The target is acylphosphatase from Paucilactobacillus nenjiangensis: MESIKITVTGRVQHVGFRWSVASLAQRLNIKGFVKNLPNGDVYIEAEGPTSMIAEFTKRVQNGPTPLASVEYVDVVNQPLQSFIDFQIR

The starting binder is a nanobody, numbered sequentially along its chain: QVQLVESGGGLVQAGGSLRLSCAASGRTSSIDVMGWFRQAPGKERESVAAILILSGSTHYADSVKGRFTISRDNSKNTVYLQMNSLKPEDTAVYYCAAVAVVDSETGETYYYWGQGTQVTVSS

Co-folded model of the target and the binder:
């Protein structure tokens, strides 16, 4: 089990990014949340098995929807948060 | 492919209620998220409410929390938006939207959009 914080920079708001992230998280059994930040970035906390977290991060970096353009992804480890579901905030 | 058909929009007095419906057809088993966006004149399209199909978890924009409820028909691929205590600020075109997985290997997703239904709330 691993928990990470992800900040995504690029053309990632108003292009359906949060709903696509939630779709991916459900498929990979990732818990946590996704939200828009006031500066135009998208912020994610993701918790799950280490292999699923690695796959999740890879797909987020590649842009889970064709309309998004991911320029930069910052990933920071964090202690387990014990999220019980994945939320769009 | 997924097709989305909305209904239920209209003109209502402030404080009133409307119920929007969105029926999905086509490859509906690939749908992971369904819900509603809206776009008011001169504003960007914004997420209003969503339901995650597998978990049943719901999300609401802060501006509609406590007034709007998203729900789903278990036997049909239909989602509903119950809109109570409507305000003039809720006036917008409401779009049903769905996110579906189109490539199981990459996890690539696409948005599908309905045609939109007008909701007008008069003061």

Every structure and binding effect described here is a computational prediction, not a measurement.

The first mutant changes Thr109 to Ser in the binder's CDR3, where the threonine hydrogen-bonds to the target's Ser20 and Pro64 backbone. What this is predicted to do to binding is leave it about as is. Serine keeps only a bond to the Pro64 backbone, so the others seem dispensable. The starting design remains the parent sequence, which changes only when a mutant improves on it.

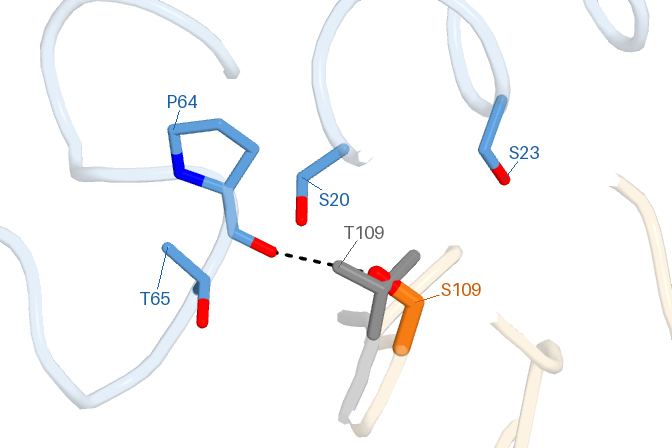
Thr109 to Ser near target Ser20 and Pro64, with the old side chain gray, the new one orange and target residues blue. Here and below, any dashes link polar atoms that lie close in one sampled model; some don't hold up in repeat predictions, and the text doesn't count them.

The next mutant pairs Asp32 to Leu in CDR1 with Ala97 to Met in CDR3. Asp32 hydrogen-bonds to target Ser23 and Gln26 and forms a salt bridge with Arg27, while Ala97 lies against target Trp19. The mutant shows reduced predicted binding. The binder shifts, Leu32 retains only contact with Arg27, and Met97 finds no steady partner. Lost polar bonds or crowding beside Trp19 could each be responsible.

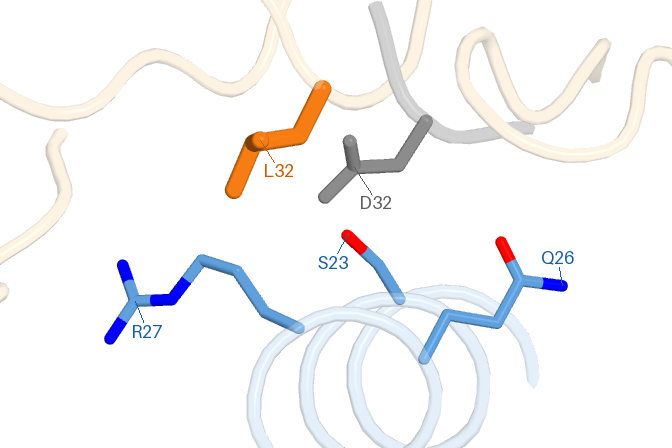
Asp32 to Leu beside target Ser23, Gln26 and Arg27.

Ser30 to Val alters a CDR1 residue that only grazes target Arg27. Relative to the parent sequence, it does essentially nothing to predicted binding. Val30 bonds to Arg27 through its backbone, perhaps offsetting a bond lost between binder Glu105 and target Arg59.

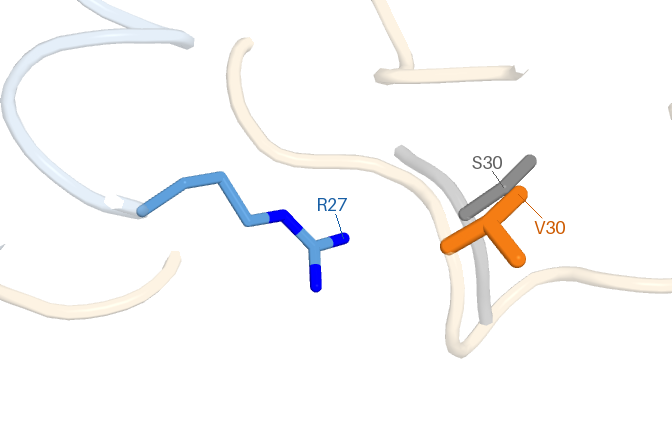
Ser30 to Val beside target Arg27.

Ser29 to Thr changes the neighboring residue, which also just brushes target Arg27. The modelled interaction is undisturbed. Thr29 makes no lasting contact, suggesting that this position lies outside the working interface.

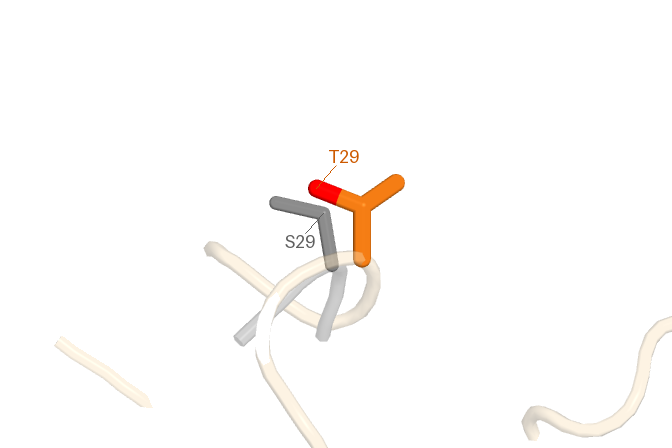
Ser29 to Thr, with no target residue close enough to draw.

Leu52 to Lys replaces a CDR2 side chain nestled against target Ala22, Gln26 and Ile88. The predicted effect is to weaken binding severely. No reliable binding arrangement emerges, probably because a charged amine is costly to bury in this largely nonpolar patch.

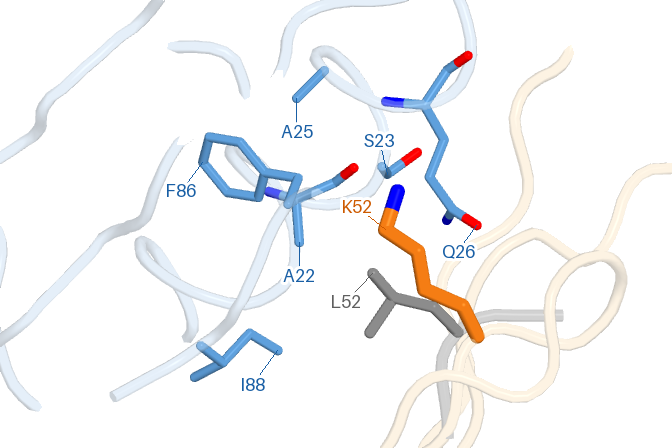
Leu52 to Lys, laid onto the parent's pose, near target Ala22, Gln26 and Ile88.

Asp32 to Arg reverses the charge of the residue that pairs with target Arg27 and bonds to Ser23 and Gln26. This mutant shows greatly reduced predicted binding. Again the complex cannot be modelled with confidence, and repulsion between the two arginines is a likely cause.

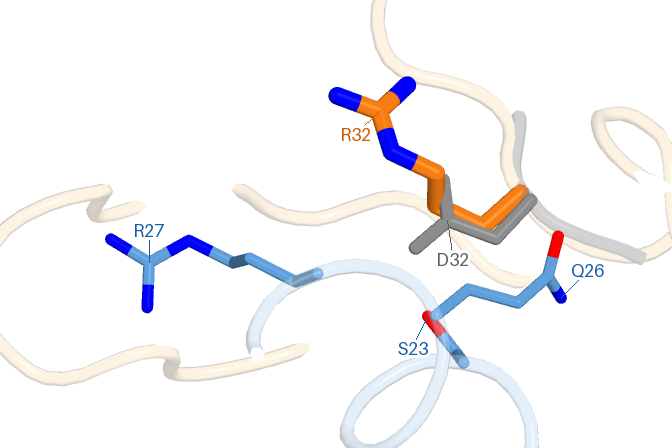
Asp32 to Arg near target Ser23, Gln26 and Arg27.

Val99 to His changes a CDR3 residue resting on target Trp19. It makes little difference to computed binding. His99 only skims target Ser20 and Pro64, but the binder shifts and its framework residue Phe37 reaches target Val15 and Leu67, which may compensate.

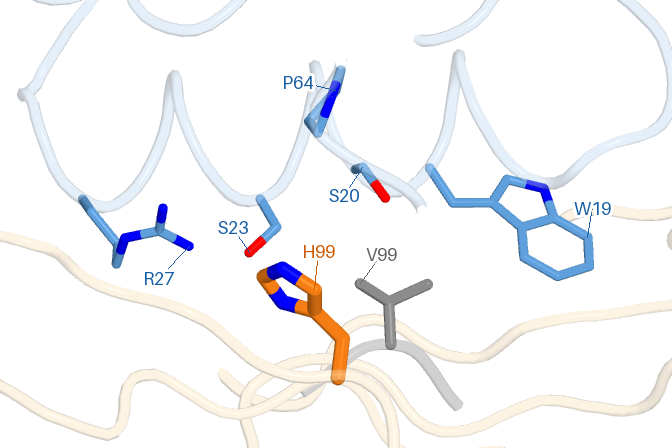
Val99 to His near target Trp19, Ser20 and Pro64.

Leu54 to Val shortens a CDR2 residue that lies against target Gln26 and bonds to it through the backbone. The predicted interaction holds about steady. Val54 hardly reaches Gln26, so this contact appears to contribute little.

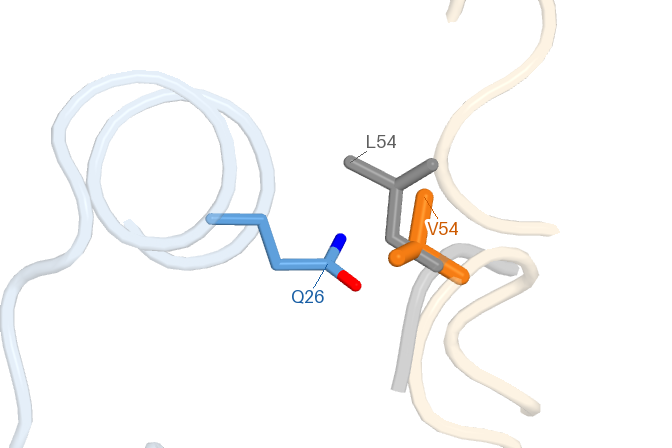
Leu54 to Val beside target Gln26.

His59 to Val in CDR2 comes together with Tyr111 to Trp in CDR3. His59 bonds to the target's Ile88 backbone and touches Ile88 and Arg89, while Tyr111 bonds to the target's Gly16 backbone and covers Gly16 and Trp19. Together they leave predicted binding about as it is. Val59 retains only the Ile88 contact, whereas Trp111 extends to target Thr65 and Pro66 and bonds to Ser20. Gains and losses may cancel.

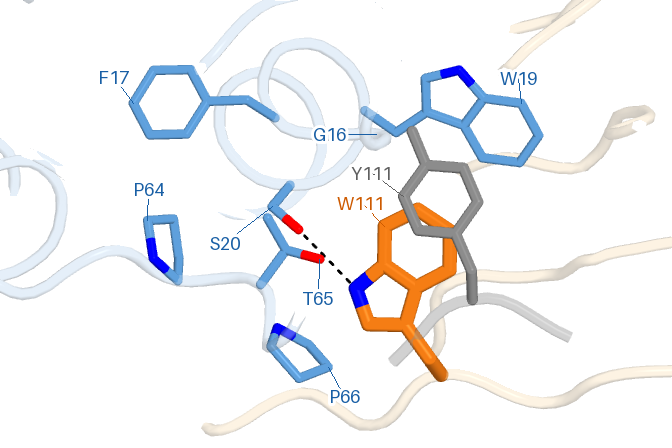
Tyr111 to Trp among target Gly16, Trp19, Ser20, Thr65 and Pro66.

Ser57 to Ile enlarges a CDR2 residue at the fringe of target Asp85 and Phe86. The mutant shows weaker predicted binding. Ile57 is just as peripheral, so its own contacts do not explain this. Elsewhere, binder Asp32 and Leu54 lose their backbone bonds to target Gln26, and binder Ser47 loses its bond to target Trp19.

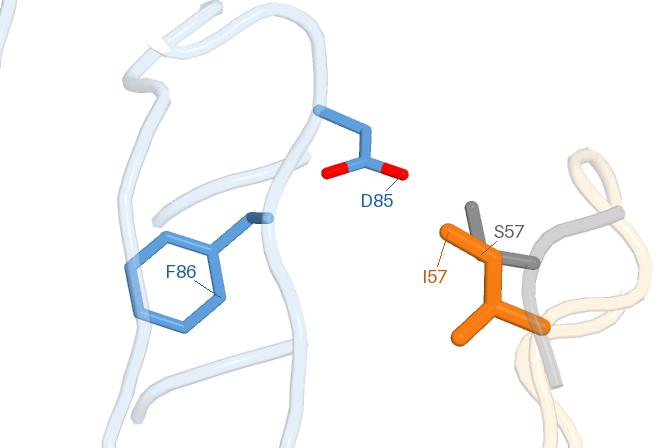
Ser57 to Ile near target Asp85 and Phe86.

Ser30 to Asp is combined with Ser104 to Asn in CDR3. These serines have only glancing contact with target Arg27 and Arg59, respectively. Compared with the parent sequence, the pair does essentially nothing to predicted binding. Asp30 makes the same backbone bond to Arg27 as valine does, with no salt bridge, and Asn104 stays marginal. Neither side chain seems to engage the target.

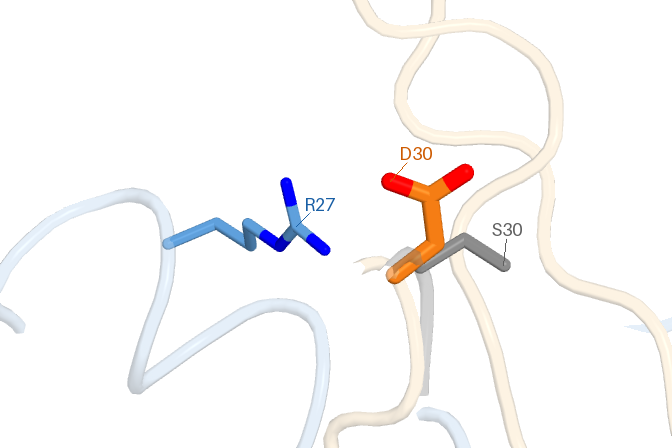
Ser30 to Asp beside target Arg27.

Tyr111 to Met replaces the ring that covers target Gly16 and Trp19 and bonds to the Gly16 backbone. Due to this mutation, the predicted interaction is greatly reinforced, and the mutant becomes the parent sequence. Met111 keeps both packing contacts without the hydrogen bond. Binder Arg45 gains a backbone bond to target His14, and binder Val99 meets target Ser20, although binder Thr109 loses its bond to that serine. A flexible, nonpolar side chain may let the surfaces settle together better than a rigid ring does.

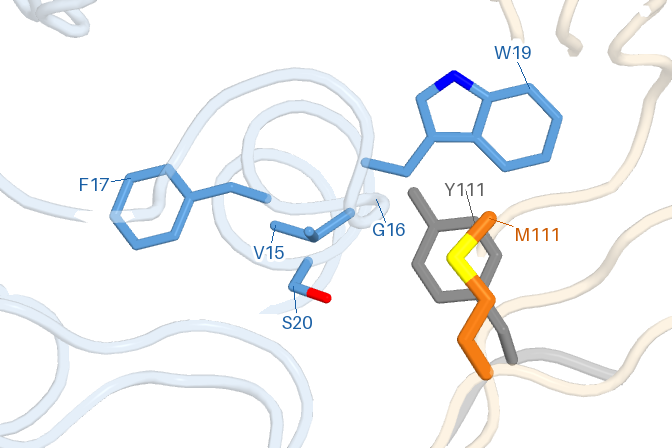
Tyr111 to Met beside target Gly16 and Trp19.

The next mutant combines Ser57 to Thr with Val101 to Leu in CDR3. Ser57 now grazes target Phe86 and Gln87, and Val101 leans on target Arg27. The predicted effect is weaker binding. Leu101 spreads across target Ser23, Leu24 and Arg27, while Thr57 only brushes Gln26. The added contacts do not explain the decline, and either mutation could cause it.

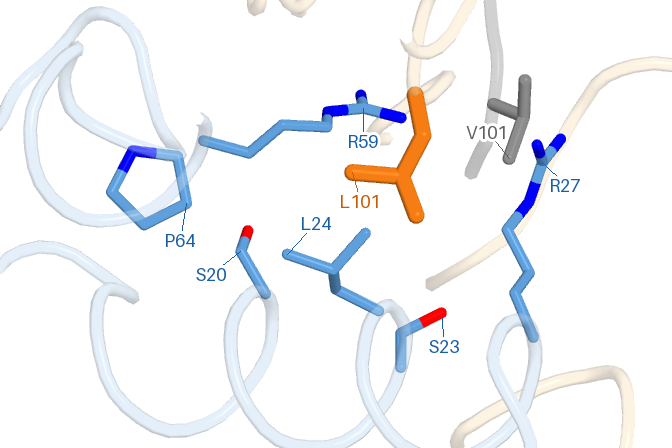
Val101 to Leu near target Ser23, Leu24 and Arg27.

Val33 to Ile adds one carbon to a CDR1 residue seated against target Trp19 and Ser23. The mutant shows reduced binding in the model. Ile33 also reaches target Ala22, but binder Leu52 loses that residue and binder Val99 loses target Ser20. The extra bulk probably displaces neighbors in an already full space.

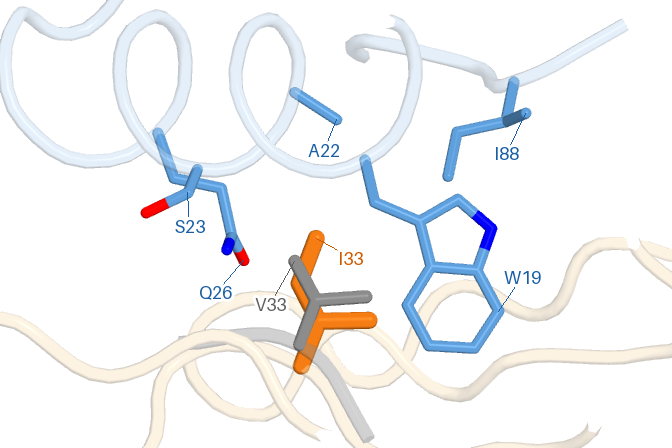
Val33 to Ile near target Trp19, Ala22 and Ser23.

Ser104 to Glu is paired with Met111 to Gln. Ser104 has no steady partner in this parent sequence, while Met111 sits on target Gly16 and Trp19. What the pair does to predicted binding is reduce it. Glu104 forms a salt bridge with target Arg27, but Gln111 scarcely contacts Gly16 or Trp19. A polar amide plausibly suits that surface less well than methionine, though neither mutation is tested alone.

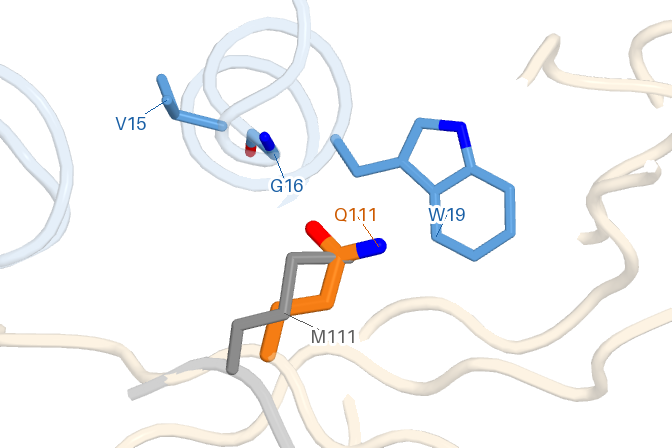
Met111 to Gln near target Gly16 and Trp19.

Asp32 to Gln neutralizes the residue that bonds to target Ser23 and Gln26 and pairs with Arg27. The computed interaction is essentially undisturbed. Gln32 loses the salt bridge and the Ser23 hydrogen bond but keeps its packing and its backbone bond to Gln26, and binder Gly107 gains a backbone bond to Arg27. Negative charge therefore seems optional here, even though arginine is poorly tolerated.

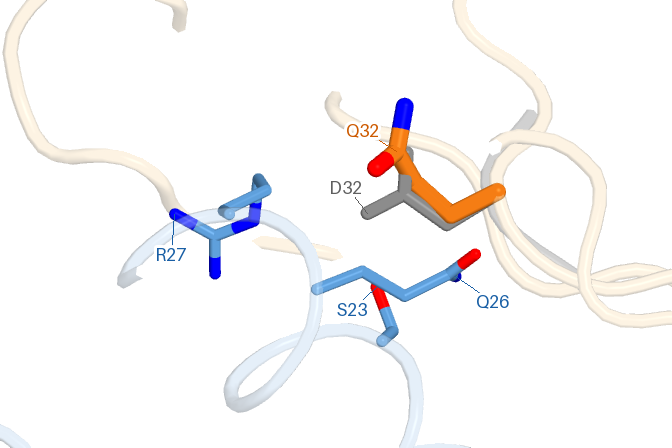
Asp32 to Gln beside target Ser23, Gln26 and Arg27.

Ser30 to Leu and Ser57 to Asp change two edge residues, the first near target Arg27 and the second near target Phe86 and Gln87. They are predicted to weaken binding sharply. Leu30 has no steady contact, Asp57 lies near target Asp85, and binder Leu52 loses target Ala22 and Ile88. Repulsion between the aspartates is a reasonable guess, since position 30 tolerates other changes while every mutant at 57 fares worse. Charge cannot account for the isoleucine and threonine results, however.

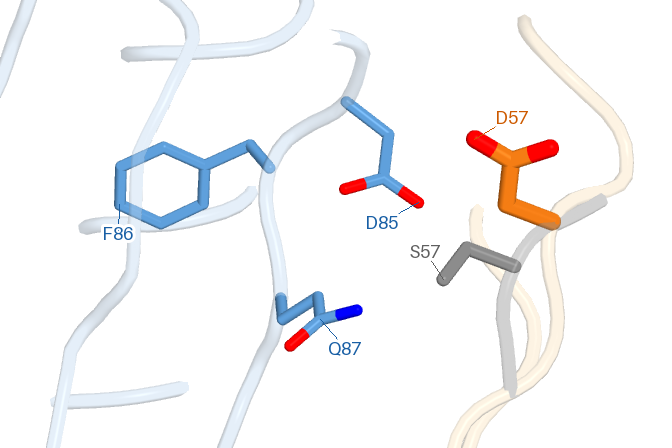
Ser57 to Asp near target Asp85, Phe86 and Gln87.

His59 to Tyr comes with Gly107 to Leu in CDR3. His59 touches target Ile88 and bonds to its backbone, while Gly107 makes a backbone bond to target Arg59. The mutant shows improved predicted binding, and both mutations enter the parent sequence. Tyr59 bonds to target Arg18 and lies along Ile88 and Arg89, and Leu107 covers target Leu24, Arg27 and Leu28. Both plausibly help by burying more surface, but their shares cannot be separated.

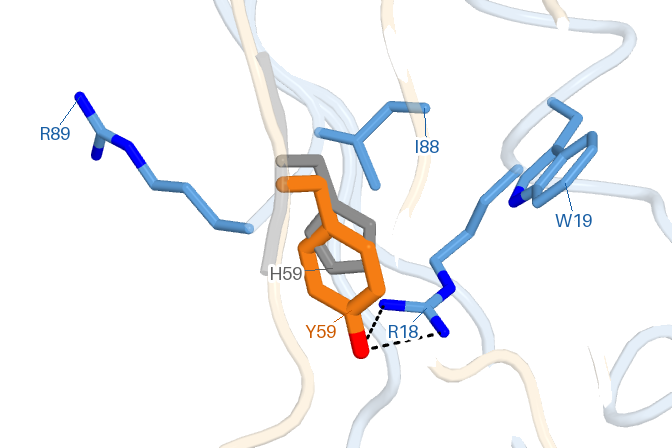
His59 to Tyr among target Arg18, Ile88 and Arg89.

Thr109 to Leu replaces a residue whose remaining contact is a hydrogen bond to the target's Pro64 backbone. Relative to the parent sequence, it improves predicted binding and is kept. Leu109 trades that bond for packing against target Ser20 and Leu24, and binder Leu107 gains a backbone bond to target Arg59. The two leucines probably form a continuous nonpolar cover over Leu24, which neither threonine nor serine provides.

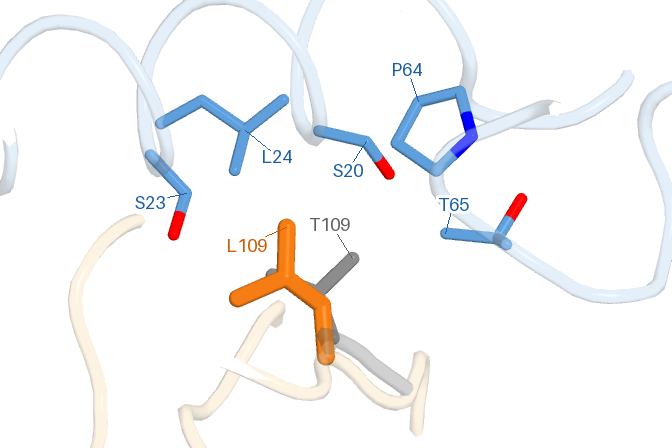
Thr109 to Leu near target Ser20, Leu24 and Pro64.

The best design carries His59 to Tyr, Gly107 to Leu, Thr109 to Leu and Tyr111 to Met, and is predicted to bind far better than the start, with a confidently modelled interface: QVQLVESGGGLVQAGGSLRLSCAASGRTSSIDVMGWFRQAPGKERESVAAILILSGSTYYADSVKGRFTISRDNSKNTVYLQMNSLKPEDTAVYYCAAVAVVDSETLELYMYWGQGTQVTVSS

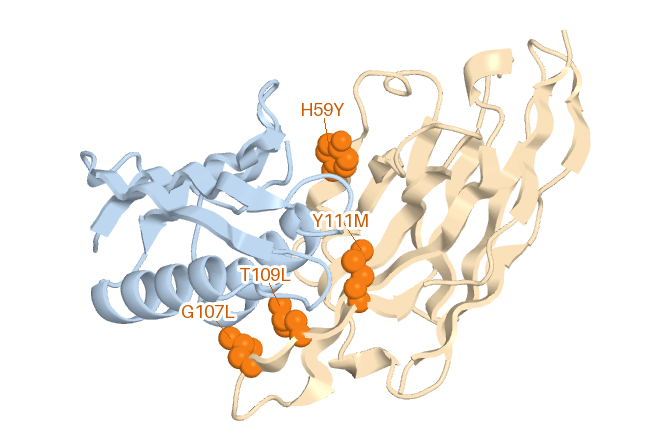
The whole final complex, with the target pale blue, the binder pale orange and the changed side chains as orange spheres.

The predictions favor close, mostly nonpolar packing along the target helix that carries Trp19. Binder Val33, Phe37, Ala50, Ala97 and Val99 surround that tryptophan, Ser47 hydrogen-bonds to it, and methionine is the best residue tried at 111. Leucines at binder positions 107 and 109 suit the patch around target Leu24. Binder Leu52 and Tyr59 hold the side near target Ile88, although the gains at 59 and 107 are seen only together. Binder position 32, facing target Arg27, accepts aspartate or glutamine, while 29, 30 and 54 tolerate changes without benefit.

In the binder, the predictions argue against positive charge at 32 or 52, extra bulk at 33 and replacing Ser57, and less certainly against a polar amide at 111. Added contacts or salt bridges do not guarantee a predicted gain, especially when neighboring residues lose their packing.